Interviewer: The target is a DUF1845 domain-containing protein from Burkholderiaceae, possibly just one domain of it: MSGFETEKPEAADPERLIAPSPAAQTGAGGLRPIKRLTSDDRLARIHPETLAKTELLYYSDFARTFVRSDYNFCAAKMTVARGGKLLALEAEFHTAETFFRKALVWANKLHGRSTGLEPERVTLEIKHPMSGRLVRLLTIYDQLFRKTMEALVGRSVMAHDRKSALDAAAARIKQIPILCMPDNDRYTPEGVLLPDHDDTH

The starting design is a 78-residue minibinder: SEEEEADKEVAKILKSGKKLSLDEFKDLAMKGFSSSIMAEILAEGARQLSEDDFKKLTQFVQKFMFSSSKKERKLLRR

Predicted structure:
Amino acid sequence: MSGFETEKPEAADPERLIAPSPAAQTGAGGLRPIKRLTSDDRLARIHPETLAKTELLYYSDFARTFVRSDYNFCAAKMTVARGGKLLALEAEFHTAETFFRKALVWANKLHGRSTGLEPERVTLEIKHPMSGRLVRLLTIYDQLFRKTMEALVGRSVMAHDRKSALDAAAARIKQIPILCMPDNDRYTPEGVLLPDHDDTH
Amino acid sequence: SEEEEADKEVAKILKSGKKLSLDEFKDLAMKGFSSSIMAEILAEGARQLSEDDFKKLTQFVQKFMFSSSKKERKLLRR
């Protein structure tokens, strides 16, 4: 396994790592990308500059999958979002940040036992201030994952309560790529997403 | 999916409360897929195992925490 993954072949390779498009293929943090259910060729046309780099430490497969499938998509779409779409994204970030603040208060009251597990580390590129906020949401999700795991090990939280909290937290973050997908003109100036085609009549 | 069914099977064994050896906990870690089921394996291992064996289980689970394919899991076994 080790030798095949360390080289960037110039020539054709049967298991080649040649990306179909650089933006769509490059996994965030160097992780192998997971293709999105809905491909978006327009990502190849978005050439965002990196404003900063930051590290994400994570324990969860949710965060890992999000990095592999959604982070670069969101970061690119945010750089071209404007008008009502930015307002919609801001409202969702506010909702998510409020949820996570409350979730951490709840989690911080739990009595946990350290496991000695170590997180994985990835470096993420910040292409827009909202990309940085997204990295913060992922960081807080994983703090919630860790604190509730420690509480599960310390027998101070029930497994179904942990699952419920993590599912709700994941749903808040998953709303961001959903809002990134529609084009700017699908949003009113006030940030309301229009129905798909209202072409009746 | 096969992965969700494997995790459900592991969860059922953990909920049974049956006494398990370190090797049996390691077998569960190889069978499970999600980071959530790994947390449940550690929670039951912490209840049942000595501190030294729990540390060994944690080190073993570390290998599988981020594995996402059957091929990767086979390589981690040997």
């Amino acid at each position: 396994m080790s030798g095949f993954e360390t080289e960037k072949p110039e020539a054709a390779d049967p298991e080649r790592l040649i990306a179909p498009s650089p933006a769509a293929q490059t996994g965030a943090g160097g992780l192998r990308p997971i293709k999105r259910l809905t491909s978006d060729d327009r990502l190849a046309r978005i050439h965002p500059e990196t404003l900063a780099k930051t590290e994400l430490l994570y324990y969860s497969d949710f965060a890992r999958t999000f990095v592999r499938s959604d982070y670069n998509f969101c970061a690119a779409k945010m750089t071209v979002a404007r008008g009502g779409k930015l307002l919609a994204l801001e409202a969702e970030f506010h909702t998510a940040e409020t949820f996570f603040r409350k979730a951490l208060v709840w989690a911080n009251k739990l009595h946990g036992r350290s496991t000695g597990l170590e997180p994985e580390r990835v470096t993420l590129e910040i292409k827009h201030p909202m990309s940085g906020r997204l990295v913060r949401l992922l960081t807080i999700y994983d703090q919630l994952f860790r604190k509730t795991m420690e509480a599960l090990v310390g027998r101070s939280v029930m497994a179904h309560d942990r699952k419920s909290a993590l599912d709700a937290a994941a749903a808040r973050i998953k709303q961001i790529p959903i809002l990134c997908m529609p084009d700017n003109d699908r949003y009113t100036p006030e940030g309301v997403l229009l129905p798909d085609h209202d072409d009746t009549h | 999916s096969e992965e969700e069914e494997a995790d459900k099977e592991v969860a059922k064994i953990l909920k049974s409360g049956k006494k398990l050896s370190l090797d049996e906990f390691k077998d569960l870690a190889m069978k499970g897929f999600s980071s959530s089921i790994m947390a449940e394996i550690l929670a039951e291992g912490a209840r049942q195992l000595s501190e030294d064996d729990f540390k060994k289980l944690t080190q073993f689970v570390q290998k599988f925490m981020f594995s996402s394919s059957k091929k990767e899991r086979k390589l981690l076994r040997r």

How does it sit?

Designer: On its third and fourth helices. From helix 3, Ser35 hydrogen-bonds to target Asp61, while Ala39 and Ala43 rest against target Met149, Leu152 and Val153. From helix 4, Thr58 and Gln62 hydrogen-bond to the backbone of the target loop around Leu117, and Phe66 lies against target Tyr58 and Tyr59. All structures and binding outcomes here are computed, and none is measured.

Interviewer: Call the best design so far the template. Binder Ser35 holds target Asp61, Val61 grazes target Leu117, and Leu75 has no steady partner. How does binding shift, if at all, with p.Ser35Trp, p.Val61Met and p.Leu75Tyr?

Designer: It is predicted to shift sharply downward, with no reliable placement on the target. Tryptophan may be too bulky for the serine's site, but the three mutations cannot be separated.

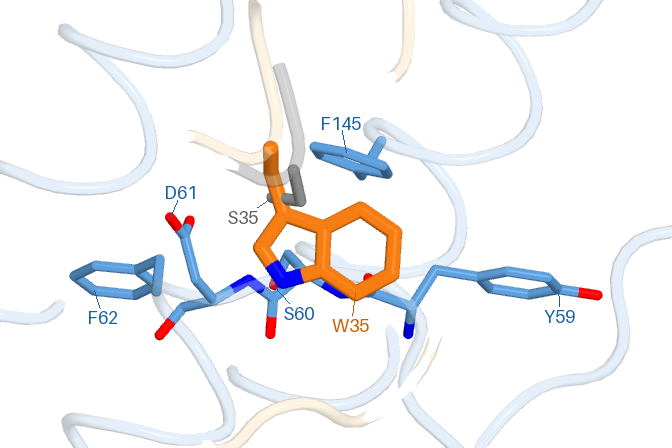
The p.Ser35Trp mutation, overlaid on the template's pose near target Asp61 and Phe145, with the old side chain gray, the new one orange and target residues blue. Dashes in these pictures mark polar contacts in a single prediction; a bond that most other predictions lack is treated as absent in the text.

Interviewer: Rate p.Ser36Arg, p.Val61Arg and p.Phe66Gly together. Binder Ser36 and Val61 only brush the target, while Phe66 nestles among target Tyr58, Tyr59, Arg64 and Glu120.

Designer: Very harmful, most likely. No dependable pose emerges. Glycine removes a well-packed ring, and the new arginines may also be hard to accommodate.

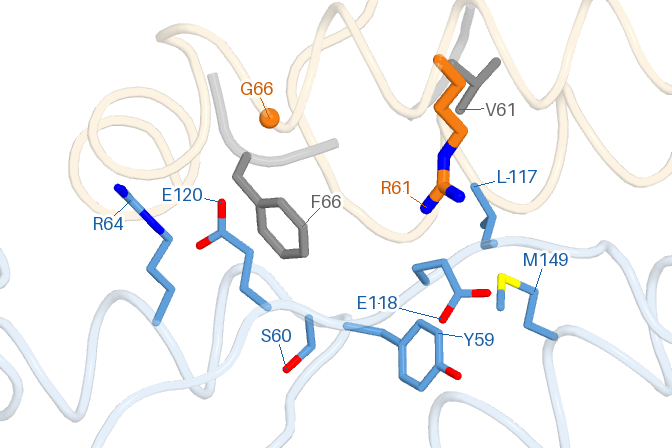
The p.Phe66Gly and p.Val61Arg mutations, overlaid on the template's pose near target Tyr59, Arg64 and Leu117.

Interviewer: Gain, loss or no change from p.Ser35Asp, p.Thr58Leu and p.Met65Leu? Binder Ser35 bonds to target Asp61 and Thr58 to target Thr115, while Met65 touches target Leu117 and Phe145.

Designer: A large predicted loss, with no convincing pose. Aspartate could repel target Asp61, and leucine lacks threonine's hydrogen-bonding hydroxyl.

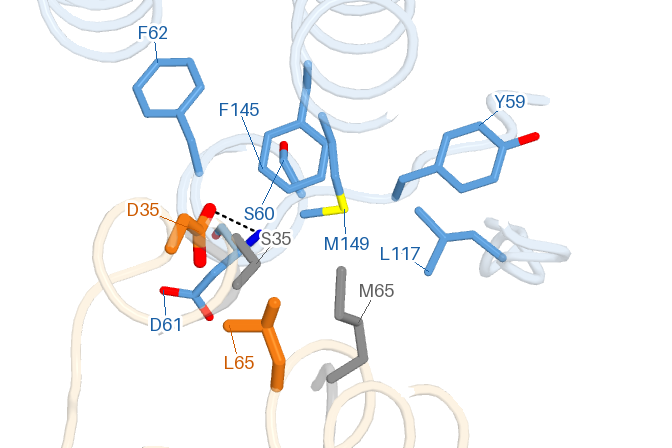
The p.Ser35Asp and p.Met65Leu mutations with target Asp61, Leu117 and Phe145.

Interviewer: Binder Ser36 skims target Phe145 and Arg162. Should the p.Ser36His variant bind worse than the template?

Designer: No, it is predicted to bind better, and it becomes the template. His36 reaches target Lys163 and Leu166 and hydrogen-bonds to Asp167 on the same helix. Its ring offers both packing surface and polar nitrogens, which apparently outweighs binder Ser35 losing its backbone-mediated bonds with target Asp61. Binder Ala46 also gains a backbone hydrogen bond to target Arg113.

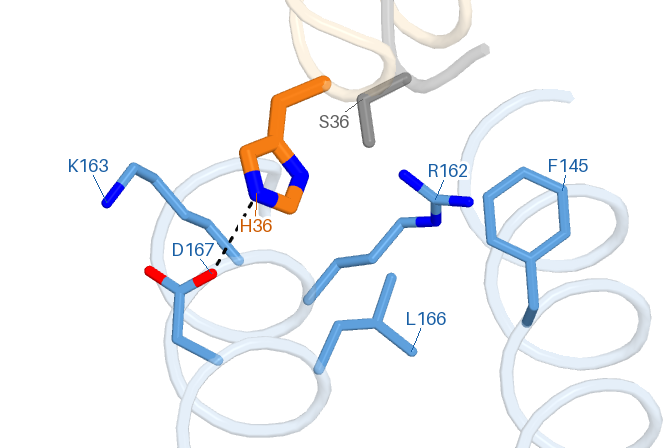
The p.Ser36His mutation with target Lys163, Leu166 and Asp167.

Interviewer: Classify binding after p.Ser35Tyr, p.Arg47Phe and p.Phe54Asp as increased, decreased or unchanged. Binder Ser35 keeps a bond to target Asp61, Arg47 sits near target Arg155, and Phe54 grazes target Val153 and the Arg113 loop.

Designer: Greatly decreased in the prediction, with no trustworthy pose. Crowding by tyrosine or a charge beside the nonpolar target Val153 could be responsible.

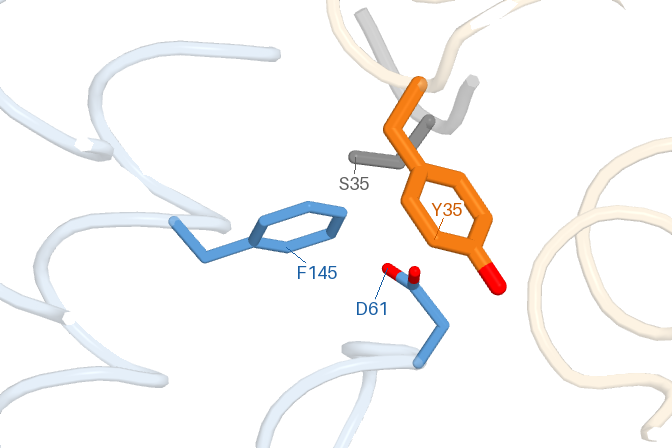
The p.Ser35Tyr mutation, overlaid on the template's pose near target Asp61 and Phe145.

Interviewer: Binder Glu9, in helix 1, has no lasting target contact. How does binding shift with p.Glu9Lys?

Designer: Predicted binding hardly shifts, so the template stays. The lysine finds no partner either. Binder Ser35 loses its bond to target Asp61, suggesting that bond now matters little.

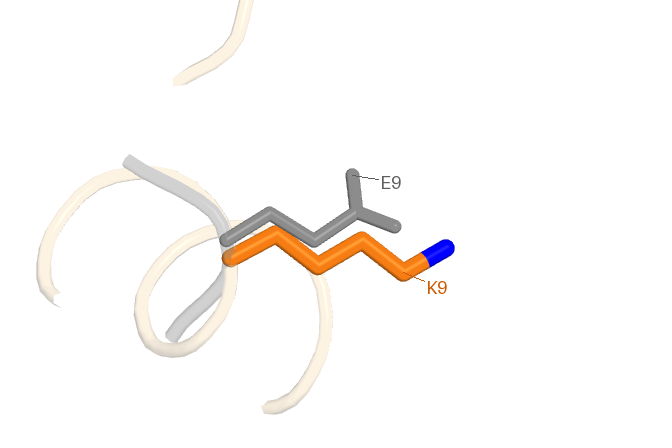
The p.Glu9Lys mutation, with no target residue close enough to draw.

Interviewer: Rate p.Ala46Gly, p.Arg47Glu and p.Gln59Lys. Binder Ala46 bonds through its backbone to target Arg113, Arg47 faces target Arg155, and Gln59 makes no steady contact.

Designer: Beneficial, the prediction says, and all three enter the template. Glu47 forms a salt bridge with target Arg155, as does binder Glu44. Gly46 keeps the backbone bond, Lys59 just reaches target Glu118, and binder Phe54 settles against target Arg113 and Val153. Turning repulsion into attraction is the likeliest explanation, though no variant isolates it.

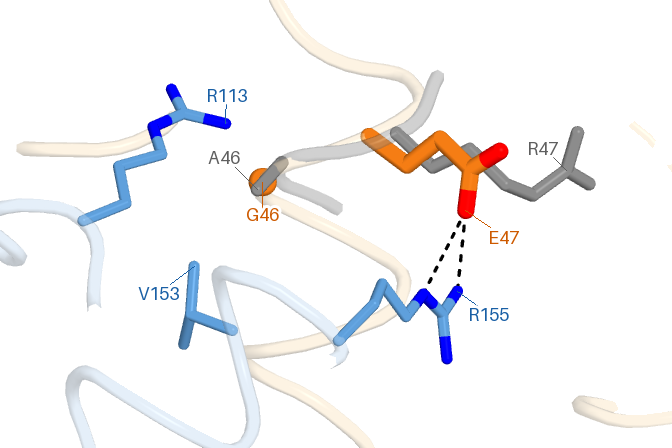
The p.Arg47Glu and p.Ala46Gly mutations with target Arg113, Val153 and Arg155.

Interviewer: Gain, loss or no change from p.Ser35Pro, p.Ser68Tyr and p.Arg73Lys? Binder Ser35 now only brushes target Arg162, Ser68 brushes target Arg68, and Arg73 has no steady partner.

Designer: A predicted loss. Pro35 keeps the light touch, and the other two make no lasting contact. That explains little, although proline might disturb helix 3.

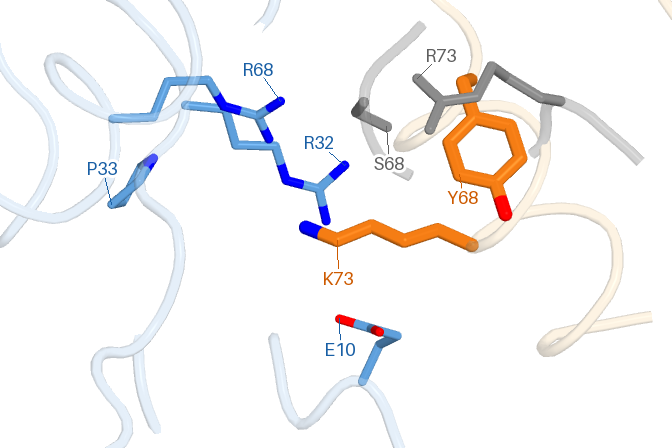
The p.Ser68Tyr and p.Arg73Lys mutations near target Arg32 and Arg68, with the template overlaid on the variant's pose.

Interviewer: Binder His36 touches target Lys163 and Leu166 and bonds to target Asp167. Should the p.His36Asp variant bind worse?

Designer: Yes, it is expected to bind worse than the template. Asp36 makes a salt bridge with target Lys163 but gives up the other two partners. The bridge probably cannot repay that loss, especially with the negative target Asp167 nearby.

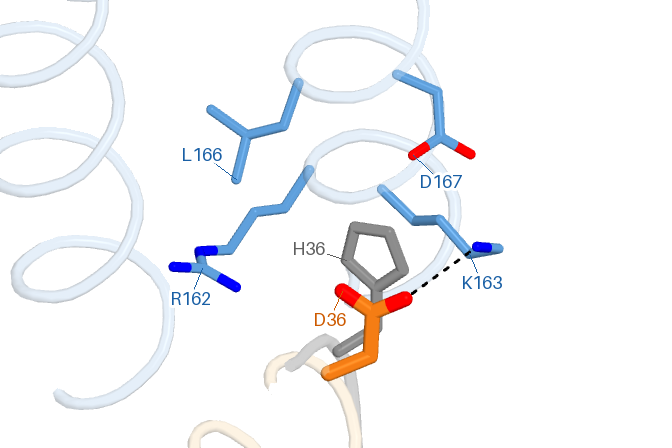
The p.His36Asp mutation with target Lys163, Leu166 and Asp167.

Interviewer: Classify the effect of p.Met30Phe, at a position in binder helix 2 without steady target contact.

Designer: Essentially unchanged, as modelled, and it is not kept. The phenylalanine also stays off the target, so its ring presumably has nothing to add.

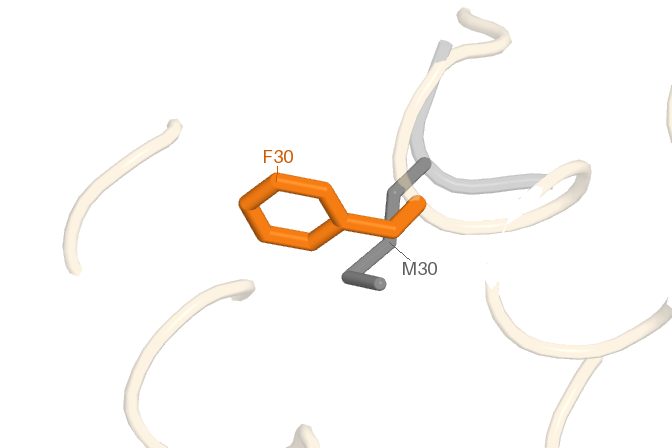
The p.Met30Phe mutation, with no target residue close enough to draw.

Interviewer: Binder Ala39 rests on target Met149. How does binding shift with p.Ala39Gln?

Designer: It shifts downward in the prediction. Gln39 keeps that contact, adds target Phe145 and hydrogen-bonds to target Arg162. However, binder His36 loses target Lys163 and Asp167, and binder Glu40 leaves target Ala159. The longer side chain seems to win its contacts at its neighbours' expense.

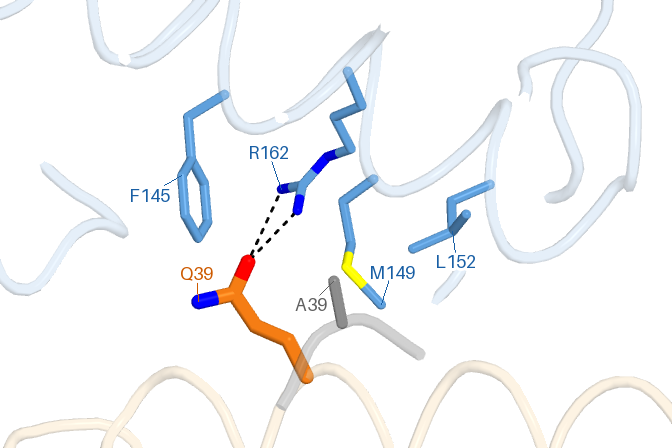
The p.Ala39Gln mutation with target Phe145, Met149 and Arg162.

Interviewer: Rate p.Phe66His. Binder Phe66 currently lies against target Tyr58, Tyr59, Ser60, Arg64 and Glu120.

Designer: Harmful, going by the prediction. Of those partners, His66 retains only Arg64 and Glu120. A smaller, more polar ring probably suits the two target tyrosines less well.

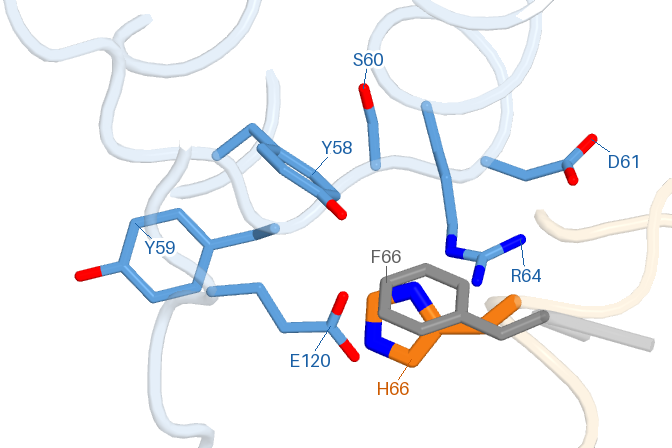
The p.Phe66His mutation with target Tyr58, Tyr59, Arg64 and Glu120.

Interviewer: Gain, loss or no change from p.Lys59Leu, p.Gln62Ala and p.Ser68Tyr? Binder Lys59 and Ser68 make glancing contacts, while Gln62 touches target Leu117 and bonds to the backbone of target Tyr59 and Glu118.

Designer: A large computed loss, without a reliable pose. Alanine cannot link two stretches of target backbone as glutamine's amide can, making it the main suspect among the three.

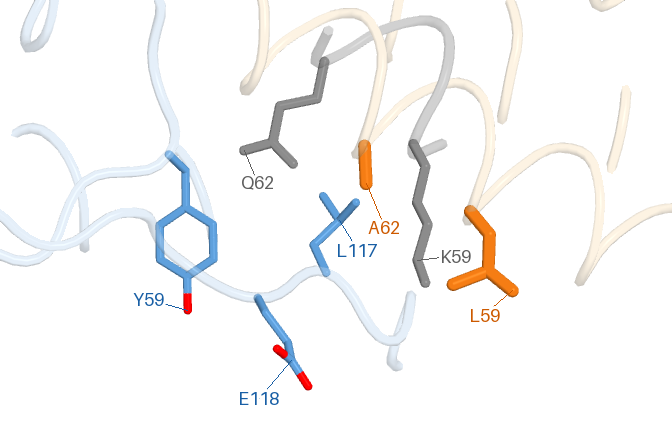
The p.Gln62Ala and p.Lys59Leu mutations with target Tyr59, Leu117 and Glu118.

Interviewer: Binder Phe54 leans on target Arg113, Thr115 and Val153, and binder Thr58 bonds to the backbone of that threonine. Should a variant with p.Phe54Ser and p.Thr58Tyr bind worse?

Designer: Yes, far worse by prediction, and its placement is uncertain. Serine offers little nonpolar surface, while tyrosine is probably too long to preserve the hydrogen bond. Either could unseat the binder from this loop.

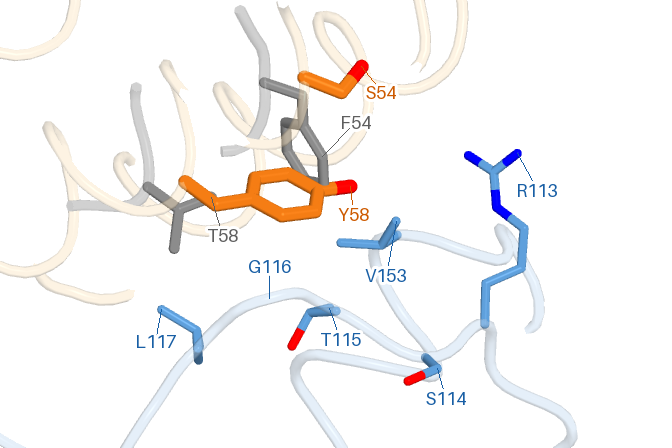
The p.Thr58Tyr and p.Phe54Ser mutations with target Arg113, Thr115, Leu117 and Val153.

Interviewer: Classify p.Glu3Phe combined with p.His36Asp. Binder Glu3 has no steady partner, and His36 still engages target Lys163, Leu166 and Asp167.

Designer: Predicted binding is greatly decreased. Asp36 again holds only target Lys163, and Phe3, in helix 1, stays off the target. The contacts don't explain why this fares worse than p.His36Asp alone.

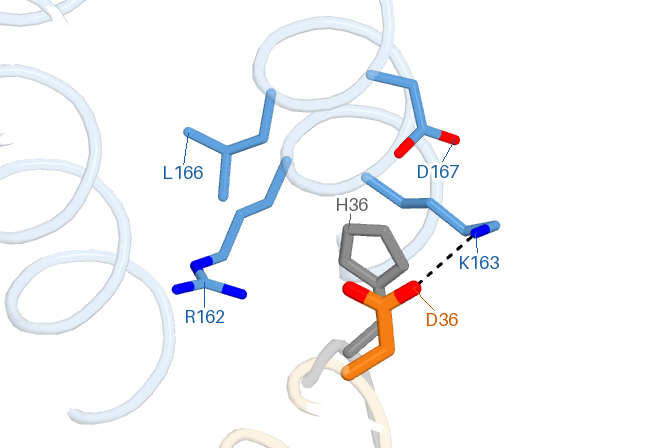
The p.His36Asp mutation with target Arg162, Lys163, Leu166 and Asp167.

Interviewer: How does binding shift with p.Ile41Val and p.Phe54Leu? Binder Ile41 has no lasting target contact, while Phe54 presses on target Arg113, Thr115 and Val153.

Designer: It is predicted to shift upward, and both mutations join the template. Val41 remains off the target, Leu54 only grazes the old partners, and binder Ala39 leaves target Met149 as the pose moves. Smaller side chains might let the helices seat better, but the contacts themselves don't account for the gain.

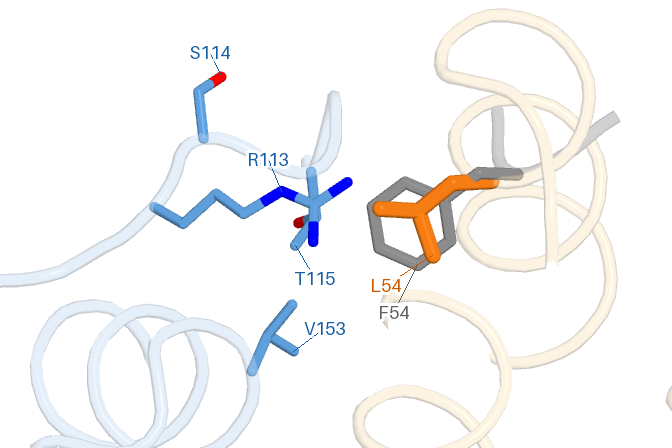
The p.Phe54Leu mutation with target Arg113, Thr115 and Val153.

Interviewer: Rate p.Lys70Ser. Binder Lys70, in helix 4, has no steady partner.

Designer: Neutral, most likely, so the template stands. Ser70 has no partner either, and binder Met65 loses contact with target Asp61 at no evident predicted cost.

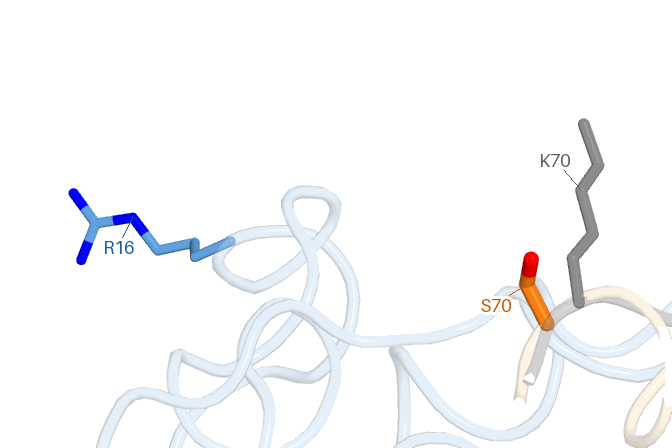
The p.Lys70Ser mutation with target Arg16.

Interviewer: Gain, loss or no change from p.Glu44Tyr, p.Met65Trp and p.Lys70Glu? Binder Glu44 pairs with target Arg155, Met65 touches target Asp61, and Lys70 remains unpartnered.

Designer: A predicted loss. Tyr44 merely brushes target Arg155, Trp65 lies on target Phe145 and Met149, and Glu70 stays free. Binder Gln62 also loses its bond to target Tyr59. The new packing may not make up for that bond and the salt bridge.

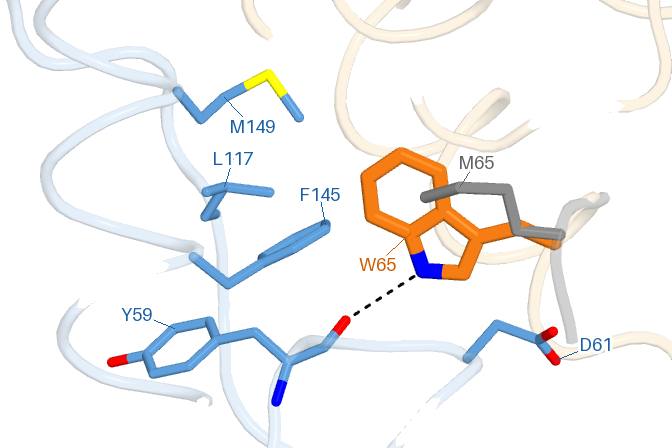
The p.Met65Trp mutation with target Asp61, Phe145 and Met149.

Interviewer: Which design comes out best overall?

Designer: The one carrying p.Ser36His, p.Ile41Val, p.Ala46Gly, p.Arg47Glu, p.Phe54Leu and p.Gln59Lys. Its interface is confidently modelled, and it is predicted to bind far better than the start: SEEEEADKEVAKILKSGKKLSLDEFKDLAMKGFSSHIMAEVLAEGGEQLSEDDLKKLTKFVQKFMFSSSKKERKLLRR

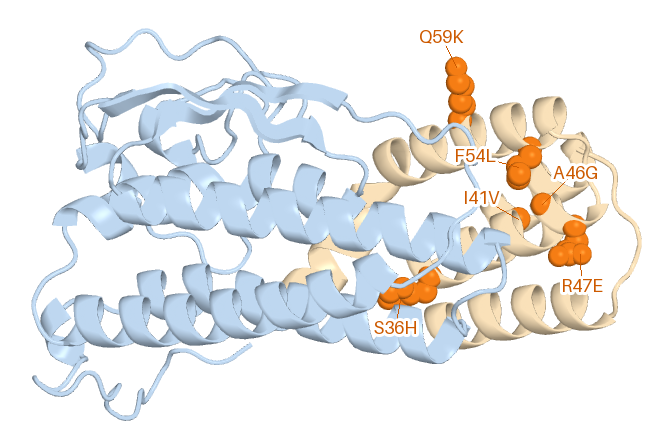
The final complex, with the target pale blue, the binder pale orange and side chains that differ from the start as orange spheres.

Interviewer: What does this target want from a binder?

Designer: On binder helix 3, the predictions favor histidine at 36, reaching target Lys163, Leu166 and Asp167, and glutamates at 44 and 47, facing target Arg155. Small residues complete that face. Alanine is preferred to glutamine at 39, Ala43 meets target Leu152 and Val153, and the Gly46 backbone bonds to target Arg113.

On helix 4, they favor phenylalanine at 66 against the target tyrosines. They also favor keeping Thr58 and Gln62, which hydrogen-bond to target backbone and flank target Leu117, though that evidence comes from combined mutations. Binder Glu51 adds a salt bridge to target Arg113. Position 54 accepts leucine, at least alongside Val41, whereas variants with serine or aspartate there fare badly.

The predictions argue against aspartate at 36 and histidine at 66. Every variant replacing binder Ser35 also loses ground, always in company with other mutations. Single mutations away from the interface, at 9, 30 and 70, make little predicted difference, and extra contacts appear to be a poor trade when they displace established hydrogen bonds or salt bridges.